# Stepwise replacements in an antibody Fv against an Enterobacterales prophage protein

The target was a prophage protein from Enterobacterales, possibly a single domain of it. The modelled site comprised two helical stretches and the threonine-rich loop between them.

Target sequence: MRKEKCLEDAMNQVLQAQAVLSVWLKTTTTDDGDVPDMIDAVMTILNGAADVIAEHIPTGAGAENE

Starting Fv: VH: QVQLVQSGGGVVQPGRSLKLSCLASGYISDFSIINWVKQRPGRGLEWIGRILLILDTTHYNQDFKDRFTISRDKSKNTLYLQMNSLRPEDTAVYYCAREFLNSAPDWGQGTLVTVSS VL: DIQMTQSPSTLSASVGDRVTITCKASENVRSYLSWYQQKPGKAPKLLIYGASNLQTGVPSRFSGSGSGTDFTLTISSLQPDDFATYYCGQDYGSLSTFGQGTKVEVK

All structures and effects on binding described here came from computation, and none was measured. Binder residues are marked HC (heavy chain) or LC (light chain) and numbered sequentially along each chain; unmarked residues belong to the target.

At the start, the HC covered Gln18, Ala19, Val20 and Val23, while the LC covered Leu25, Thr28, Pro36, Asp37 and Asp40. Between these patches, Lys26 formed salt bridges with HC Glu99 and LC Asp91.

## Step 1. HC Phe31Ser/Leu101Trp and LC Tyr92His/Gly93Phe

HC Phe31 packed against Ala19 and Val20, and HC Leu101 against Gln18 and Ala19. LC Tyr92 contacted Leu25 and Pro36 and hydrogen-bonded to Asp37, while LC Gly93 grazed Leu25, Lys26 and Thr28. With all four replacements, the complex was predicted to be less stable, and the starting design remained the running best.

HC Trp101 additionally reached Ser22 and Met43, and LC Phe93 covered Thr28 to Thr30 and Pro36. However, HC Ser31 only brushed the helix, and LC His92 retained Leu25 alone. These losses may have outweighed the gains.

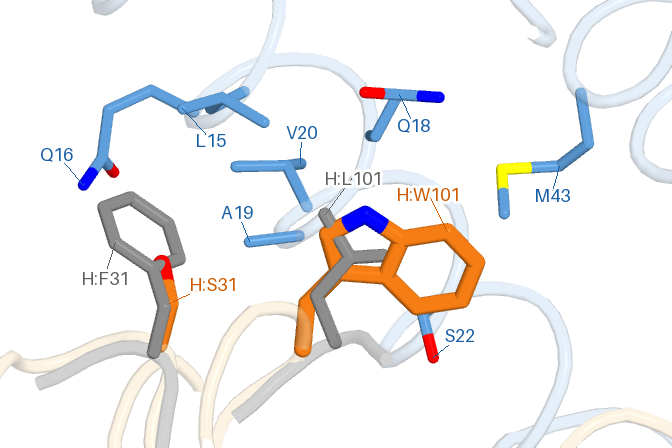
HC Leu101Trp and Phe31Ser, with old side chains in gray, new ones in orange and target residues, including Gln18, Ala19, Val20 and Met43, in blue. Dashes in these pictures mark polar contacts in a single prediction; the text follows the consensus of the predictions, so the two can differ.

## Step 2. LC Tyr32His/Tyr92Ile

LC Tyr32 lay against Leu25 and hydrogen-bonded to Asp40; LC Tyr92 spanned Leu25, Pro36 and Asp37. In terms of predicted binding, the pair made the binder inferior to the running best and was dropped.

LC His32 preserved the tyrosine's contacts, whereas LC Ile92 made no stable contact. A short, branched side chain probably could not replace the ring's reach.

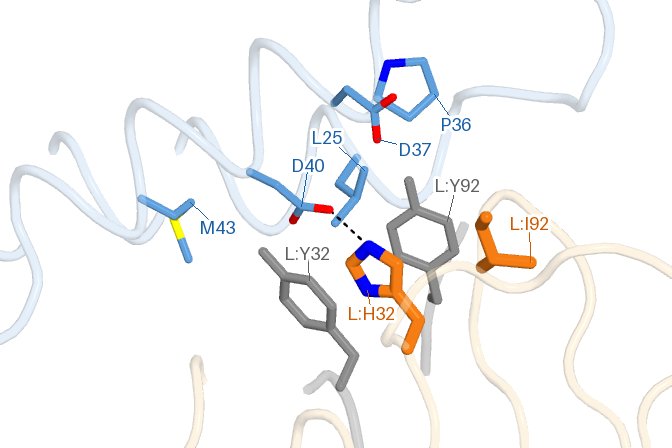
LC Tyr32His/Tyr92Ile near Leu25, Pro36, Asp37 and Asp40.

## Step 3. LC Gly93Arg

LC Gly93, in CDR-L3, only skimmed Leu25, Lys26 and Thr28. Judged against the running best, arginine conferred improved predicted binding and was carried forward.

LC Arg93 packed against Thr28, Thr29 and Pro36, although HC Leu55 lost its packing on Val23. No new salt bridge appeared, so the benefit probably came from laying a long side chain over loop surface that glycine left uncovered.

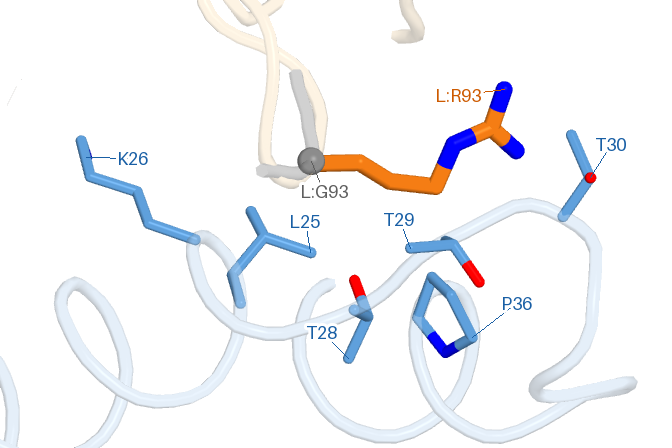
LC Gly93Arg beside Thr28, Thr29, Thr30 and Pro36.

## Step 4. LC Tyr32Phe/Arg93Gly

LC Tyr32 hydrogen-bonded to Asp40, and LC Arg93 covered Thr28, Thr29 and Pro36. Once the binder acquired both replacements, the computed complex was far less stable, and neither was kept.

LC Phe32 still packed against Leu25 and Asp40 but had no hydroxyl to donate a hydrogen bond, and LC Gly93 relinquished the loop packing. LC Tyr92 also lost its bond to Asp37, and HC Arg50 lay near the like-charged Lys26. The penalty may have reflected these changes collectively.

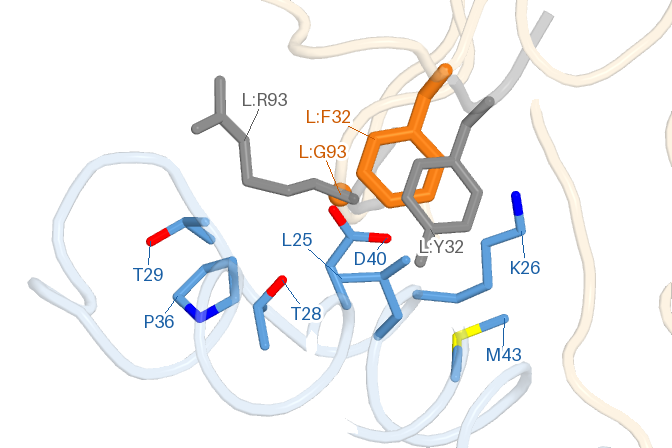
LC Arg93Gly and Tyr32Phe with Leu25, Thr28, Thr29, Pro36 and Asp40.

## Step 5. HC Leu55Met/Leu101Tyr and LC Tyr32Ser/Tyr92Pro

HC Leu55 grazed Thr27, HC Leu101 contacted Gln18, and the two LC tyrosines covered Leu25 and bonded to Asp37 and Asp40. The set was predicted to make the binder far inferior to the running best and was discarded.

No reliable pose emerged, so contacts could not be assigned. Removing both rings from Leu25 was a plausible but unisolated cause.

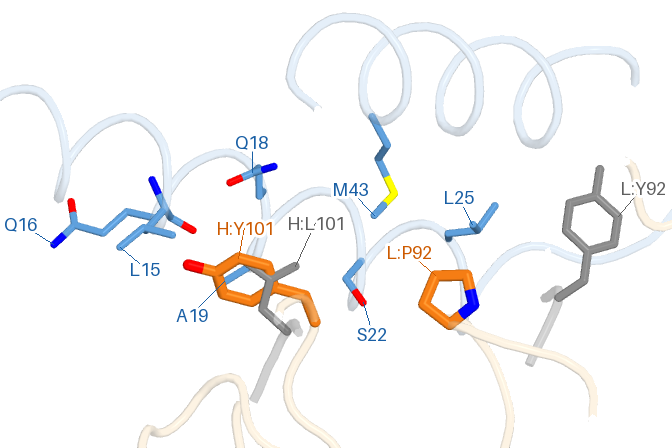
HC Leu101Tyr and LC Tyr92Pro with Gln18, Ala19, Leu25 and Met43.

## Step 6. HC Leu52Gln and LC Asn53Thr

HC Leu52, in CDR-H2, rested against Lys26, and LC Asn53 lightly touched Asn47. Relative to the running best, the pair conferred diminished computed binding and was not retained.

HC Gln52 contacted Val23 instead, HC Arg50 also ceased packing against Lys26, and LC Thr53 had no lasting contact. The aliphatic stem of Lys26 may favor a nonpolar neighbor, although either replacement could have contributed.

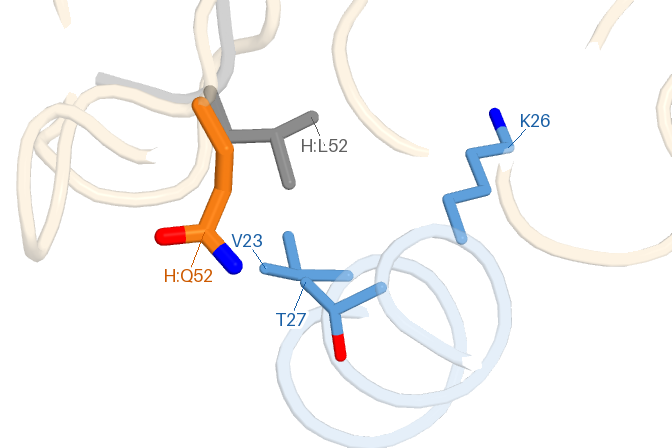
HC Leu52Gln near Val23, Lys26 and Thr27.

## Step 7. HC Arg50His and LC Tyr92Glu

HC Arg50 lay along Lys26, and LC Tyr92 engaged Leu25, Pro36 and Asp37. With both replaced, the complex was expected to be far less stable, so the running best stood.

HC His50 and LC Glu92 made only glancing contact with Lys26 and Leu25, respectively. Besides removing packing, the pair introduced a carboxylate near an acidic patch, which was probably unfavorable.

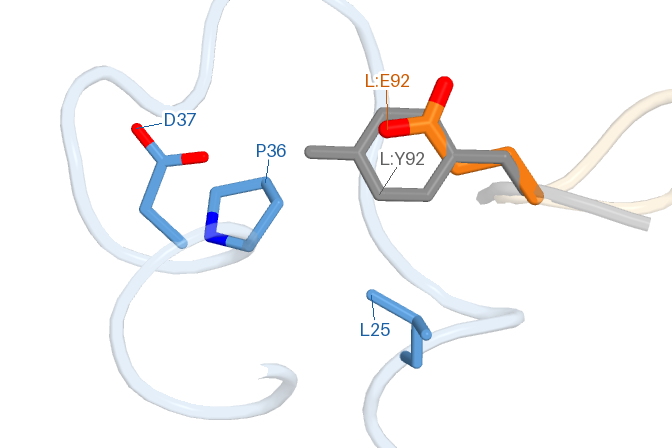
LC Tyr92Glu with Leu25, Pro36 and Asp37.

## Step 8. HC Leu101Ala and LC Arg30Gly/Tyr32Phe/Arg93Gly

HC Leu101 contacted Gln18, LC Arg30 formed a salt bridge with Asp37, LC Tyr32 bonded to Asp40, and LC Arg93 covered the threonine loop. In predicted binding, this variant was about on par with the running best, which remained in place.

The Asp37 salt bridge and loop packing disappeared, as did the bridge from LC Asp91 to Lys26. In exchange, HC Ala101 contacted Leu15, Gln18 and Ala19, and LC Phe32 reached Ile39 and Met43. LC Ser31 gained hydrogen bonds to Asp40, and HC Asn102 one to Asn47. Both replacements from step 4 were thus tolerated here, perhaps because smaller side chains let the Fv settle differently.

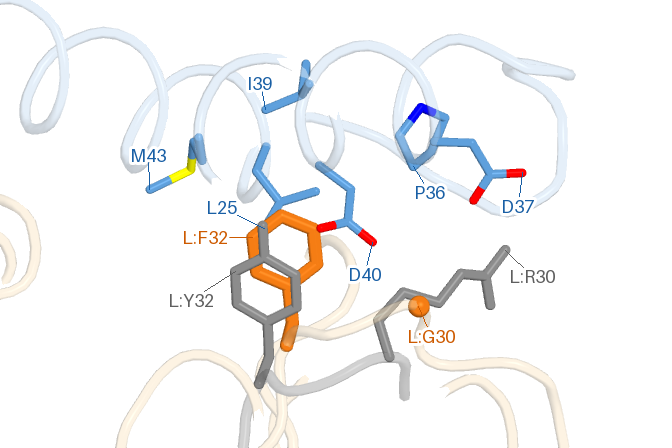
LC Tyr32Phe and Arg30Gly with Leu25, Asp37, Ile39, Asp40 and Met43.

## Step 9. HC Arg50Gly/Leu101Ser

HC Arg50 packed against Lys26, and HC Leu101 against Gln18. Compared with the running best, the pair conferred greatly diminished predicted binding and was rejected.

The model yielded no dependable pose. Since a small residue at HC 101 had been tolerated in step 8, loss of the arginine was the likelier cause, though the polarity of serine could also have mattered.

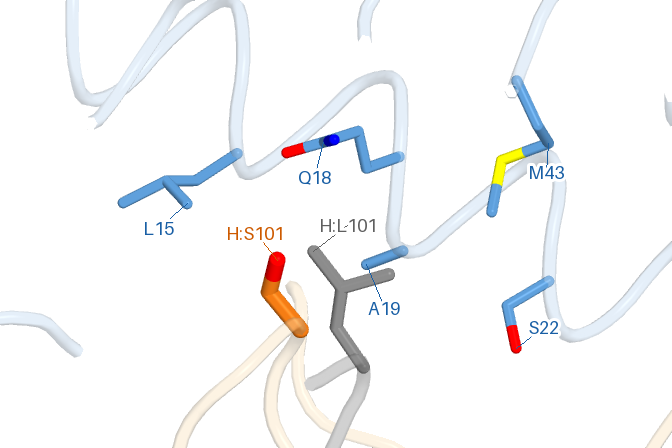
HC Leu101Ser near Leu15, Gln18, Ala19 and Met43.

## Step 10. HC Phe31Leu/Ile54Val/Leu101Phe and LC Ser94Asp

HC Phe31 covered Ala19, Val20 and Val23, HC Ile54 grazed Val23, and HC Leu101 contacted Gln18. LC Ser94 hydrogen-bonded to the Thr28 backbone. With these four replacements, the modelled complex was more stable, and the variant became the running best.

HC Phe101 spread over Gln18, Ala19, Ser22 and Met43. HC Leu31 retained Val20 and Val23, while HC Val54 remained marginal. LC Asp94 kept the backbone-to-backbone bond and packed against Thr28 and Thr29. Tryptophan had reached the same residues as HC Phe101 in step 1, so the gain may have depended on adding coverage while preserving packing elsewhere. No single replacement could be credited.

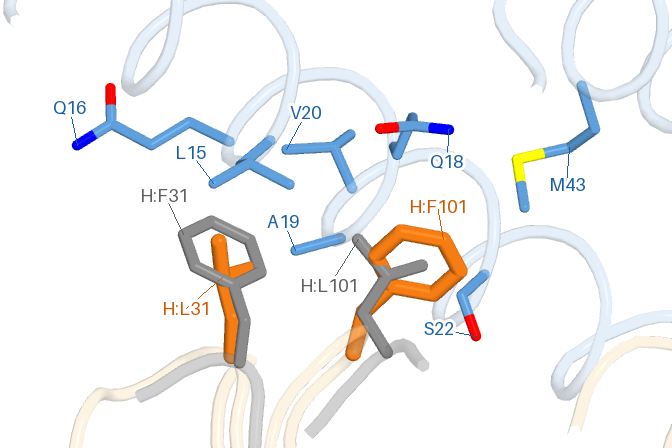
HC Leu101Phe and Phe31Leu with Gln18, Ala19, Val20, Ser22 and Met43.

## Step 11. HC Leu31Val/Arg50Tyr/Asn102Tyr and LC Tyr92Asn

HC Leu31 contacted Val20 and Val23, HC Arg50 touched Lys26, and HC Asn102 touched Leu15. LC Tyr92 still spanned Leu25, Pro36 and Asp37. In computed binding, the variant was far inferior to the running best and was set aside.

Its pose was too uncertain to interpret. It did resemble earlier unfavorable variants in losing HC Arg50 and shrinking LC 92.

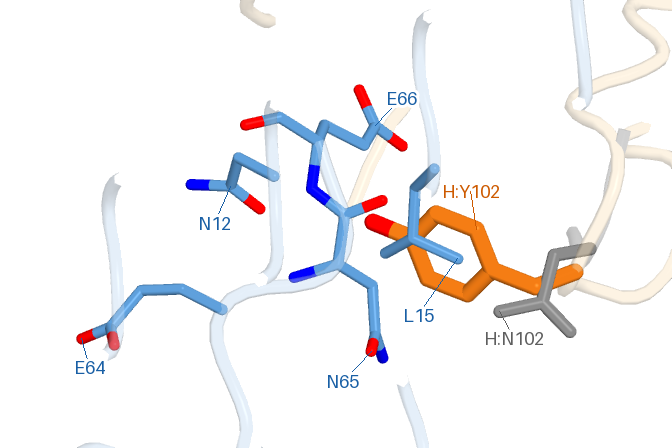
HC Asn102Tyr with Asn12, Leu15 and Glu64 to Glu66.

## Step 12. HC Leu55Glu and LC Arg30Trp/Asn53His/Asp94Ser

HC Leu55 and LC Asn53 skimmed Thr27 and Asn47, respectively. LC Arg30 paired with Asp37, and LC Asp94 packed against Thr28 and Thr29. Against the running best, the set conferred diminished predicted binding and was not adopted.

LC Trp30 packed against Asp37 and Asp40 but offered a neutral hydrogen bond in place of the salt bridge. LC Ser94 kept backbone bonding without the loop packing, HC Glu55 had no stable contact, and LC His53 remained peripheral. Weaker charge pairing and reduced loop coverage were both plausible causes.

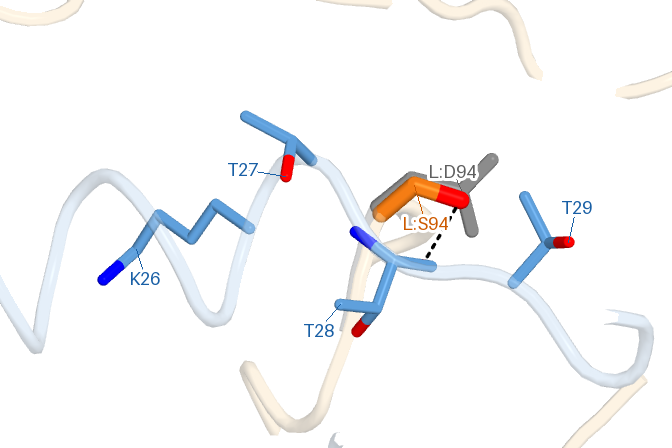
LC Asp94Ser beside Lys26 to Thr29.

## Step 13. LC Arg93Gly

LC Arg93 lay over Thr28, Thr29 and Pro36. With glycine restored, the complex was predicted to be less stable, so arginine was retained.

LC Gly93 scarcely touched the target, and neighboring LC Asp91 and LC Asp94 lost packing on Lys26 and Thr28, respectively. This isolated reversal supported the inference from step 3.

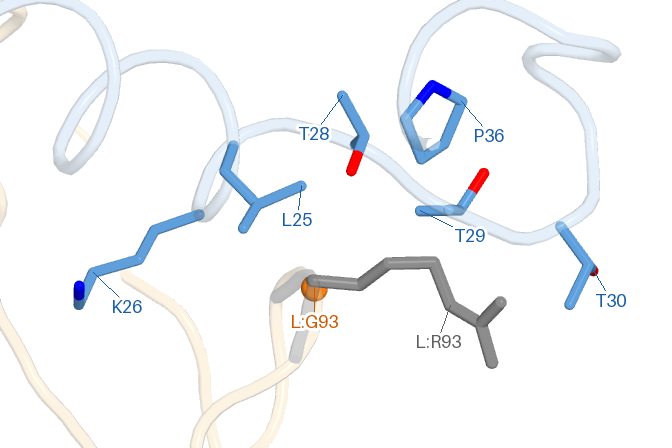
LC Arg93Gly with Thr28, Thr29, Thr30 and Pro36.

## Step 14. LC Thr56Tyr

LC Thr56, in CDR-L2, had no persistent target contact. In terms of expected binding, tyrosine left the binder roughly level with the running best and was not carried forward.

LC Tyr56 likewise made no steady contact, presumably because the position lay too far from the target.

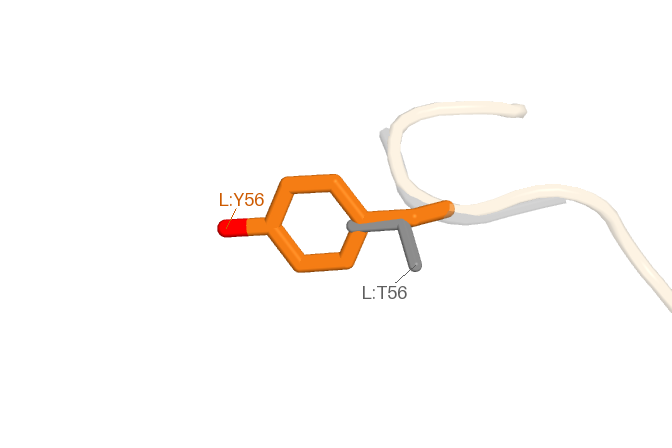
LC Thr56Tyr, with no target residue close enough to be drawn.

## Step 15. HC Phe100Tyr

HC Phe100, in CDR-H3, rested on Ala19. Judged against the running best, tyrosine conferred essentially no change in predicted binding, and phenylalanine stayed.

HC Tyr100 preserved that contact, and its hydroxyl apparently found no partner on the target.

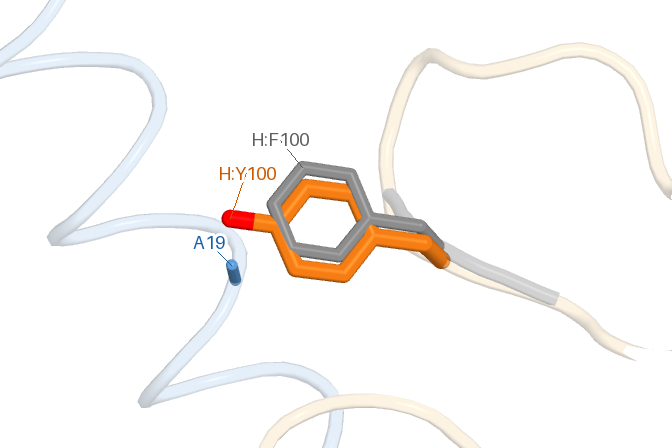
HC Phe100Tyr beside Ala19.

## Step 16. HC Pro105Gln and LC Tyr92Trp

HC Pro105 had no stable target contact, while LC Tyr92 packed against Leu25 and Pro36 and bonded to Asp37. With both replacements, the computed complex was more stable, and the variant became the running best.

LC Trp92 lost the hydrogen bond but covered Leu25, Pro36, Asp37 and Asp40. HC Leu52 and HC Leu55 regained Val23, while HC Gln105 stayed clear of the target. The broader indole ring probably supplied the gain, although an indirect effect of the glutamine was not excluded.

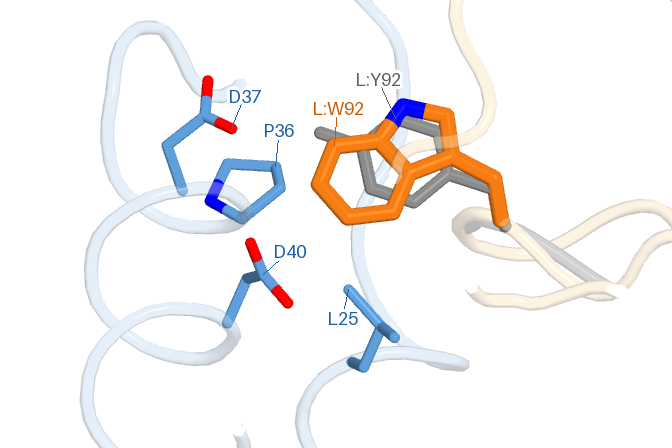
LC Tyr92Trp with Leu25, Pro36, Asp37 and Asp40.

## Final design and preferences of the target

The best design overall came from step 16 and carried HC Phe31Leu/Ile54Val/Leu101Phe/Pro105Gln and LC Tyr92Trp/Gly93Arg/Ser94Asp. It was predicted to bind far better than the starting Fv, with a confidently modelled interface.

Final Fv: VH: QVQLVQSGGGVVQPGRSLKLSCLASGYISDLSIINWVKQRPGRGLEWIGRILLVLDTTHYNQDFKDRFTISRDKSKNTLYLQMNSLRPEDTAVYYCAREFFNSAQDWGQGTLVTVSS VL: DIQMTQSPSTLSASVGDRVTITCKASENVRSYLSWYQQKPGKAPKLLIYGASNLQTGVPSRFSGSGSGTDFTLTISSLQPDDFATYYCGQDWRDLSTFGQGTKVEVK

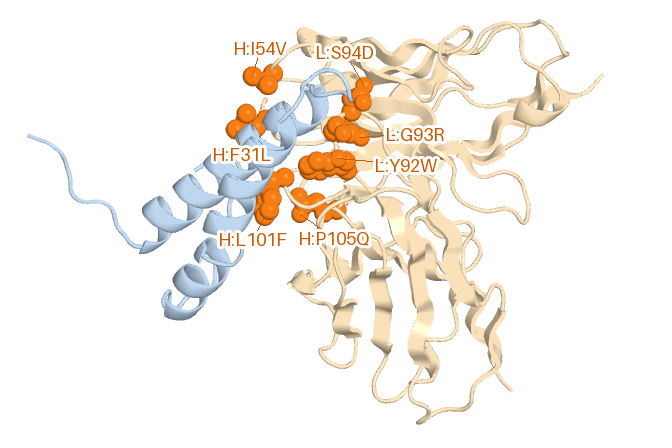
The final complex, with the target in pale blue, the binder in pale orange and side chains that differ from the start as orange spheres.

On the HC side, the predictions favored nonpolar coverage of the helix from Leu15 to Val23, supplied by leucine at HC 31 and 52, isoleucine at HC 33 and aromatic rings at HC 100 and 101. Lys26 was accommodated by a carboxylate at HC 99 and packing from HC Arg50, every replacement of which occurred in a much poorer variant.

On the LC side, they favored a large aromatic at LC 92 over Leu25 and Pro36, and arginine at LC 93 along the threonine loop, with LC Asp94 backbone-bonded to Thr28. Asp37 and Asp40 were suited by a cation at LC 30 and a hydrogen-bonding ring at LC 32, although one rearranged interface managed without either.

The predictions argued against smaller or acidic residues at LC 92, removal of HC Arg50, and glycine at LC 93 without compensating contacts. Tyrosine at HC 100 or at the remote LC 56 offered no computed advantage.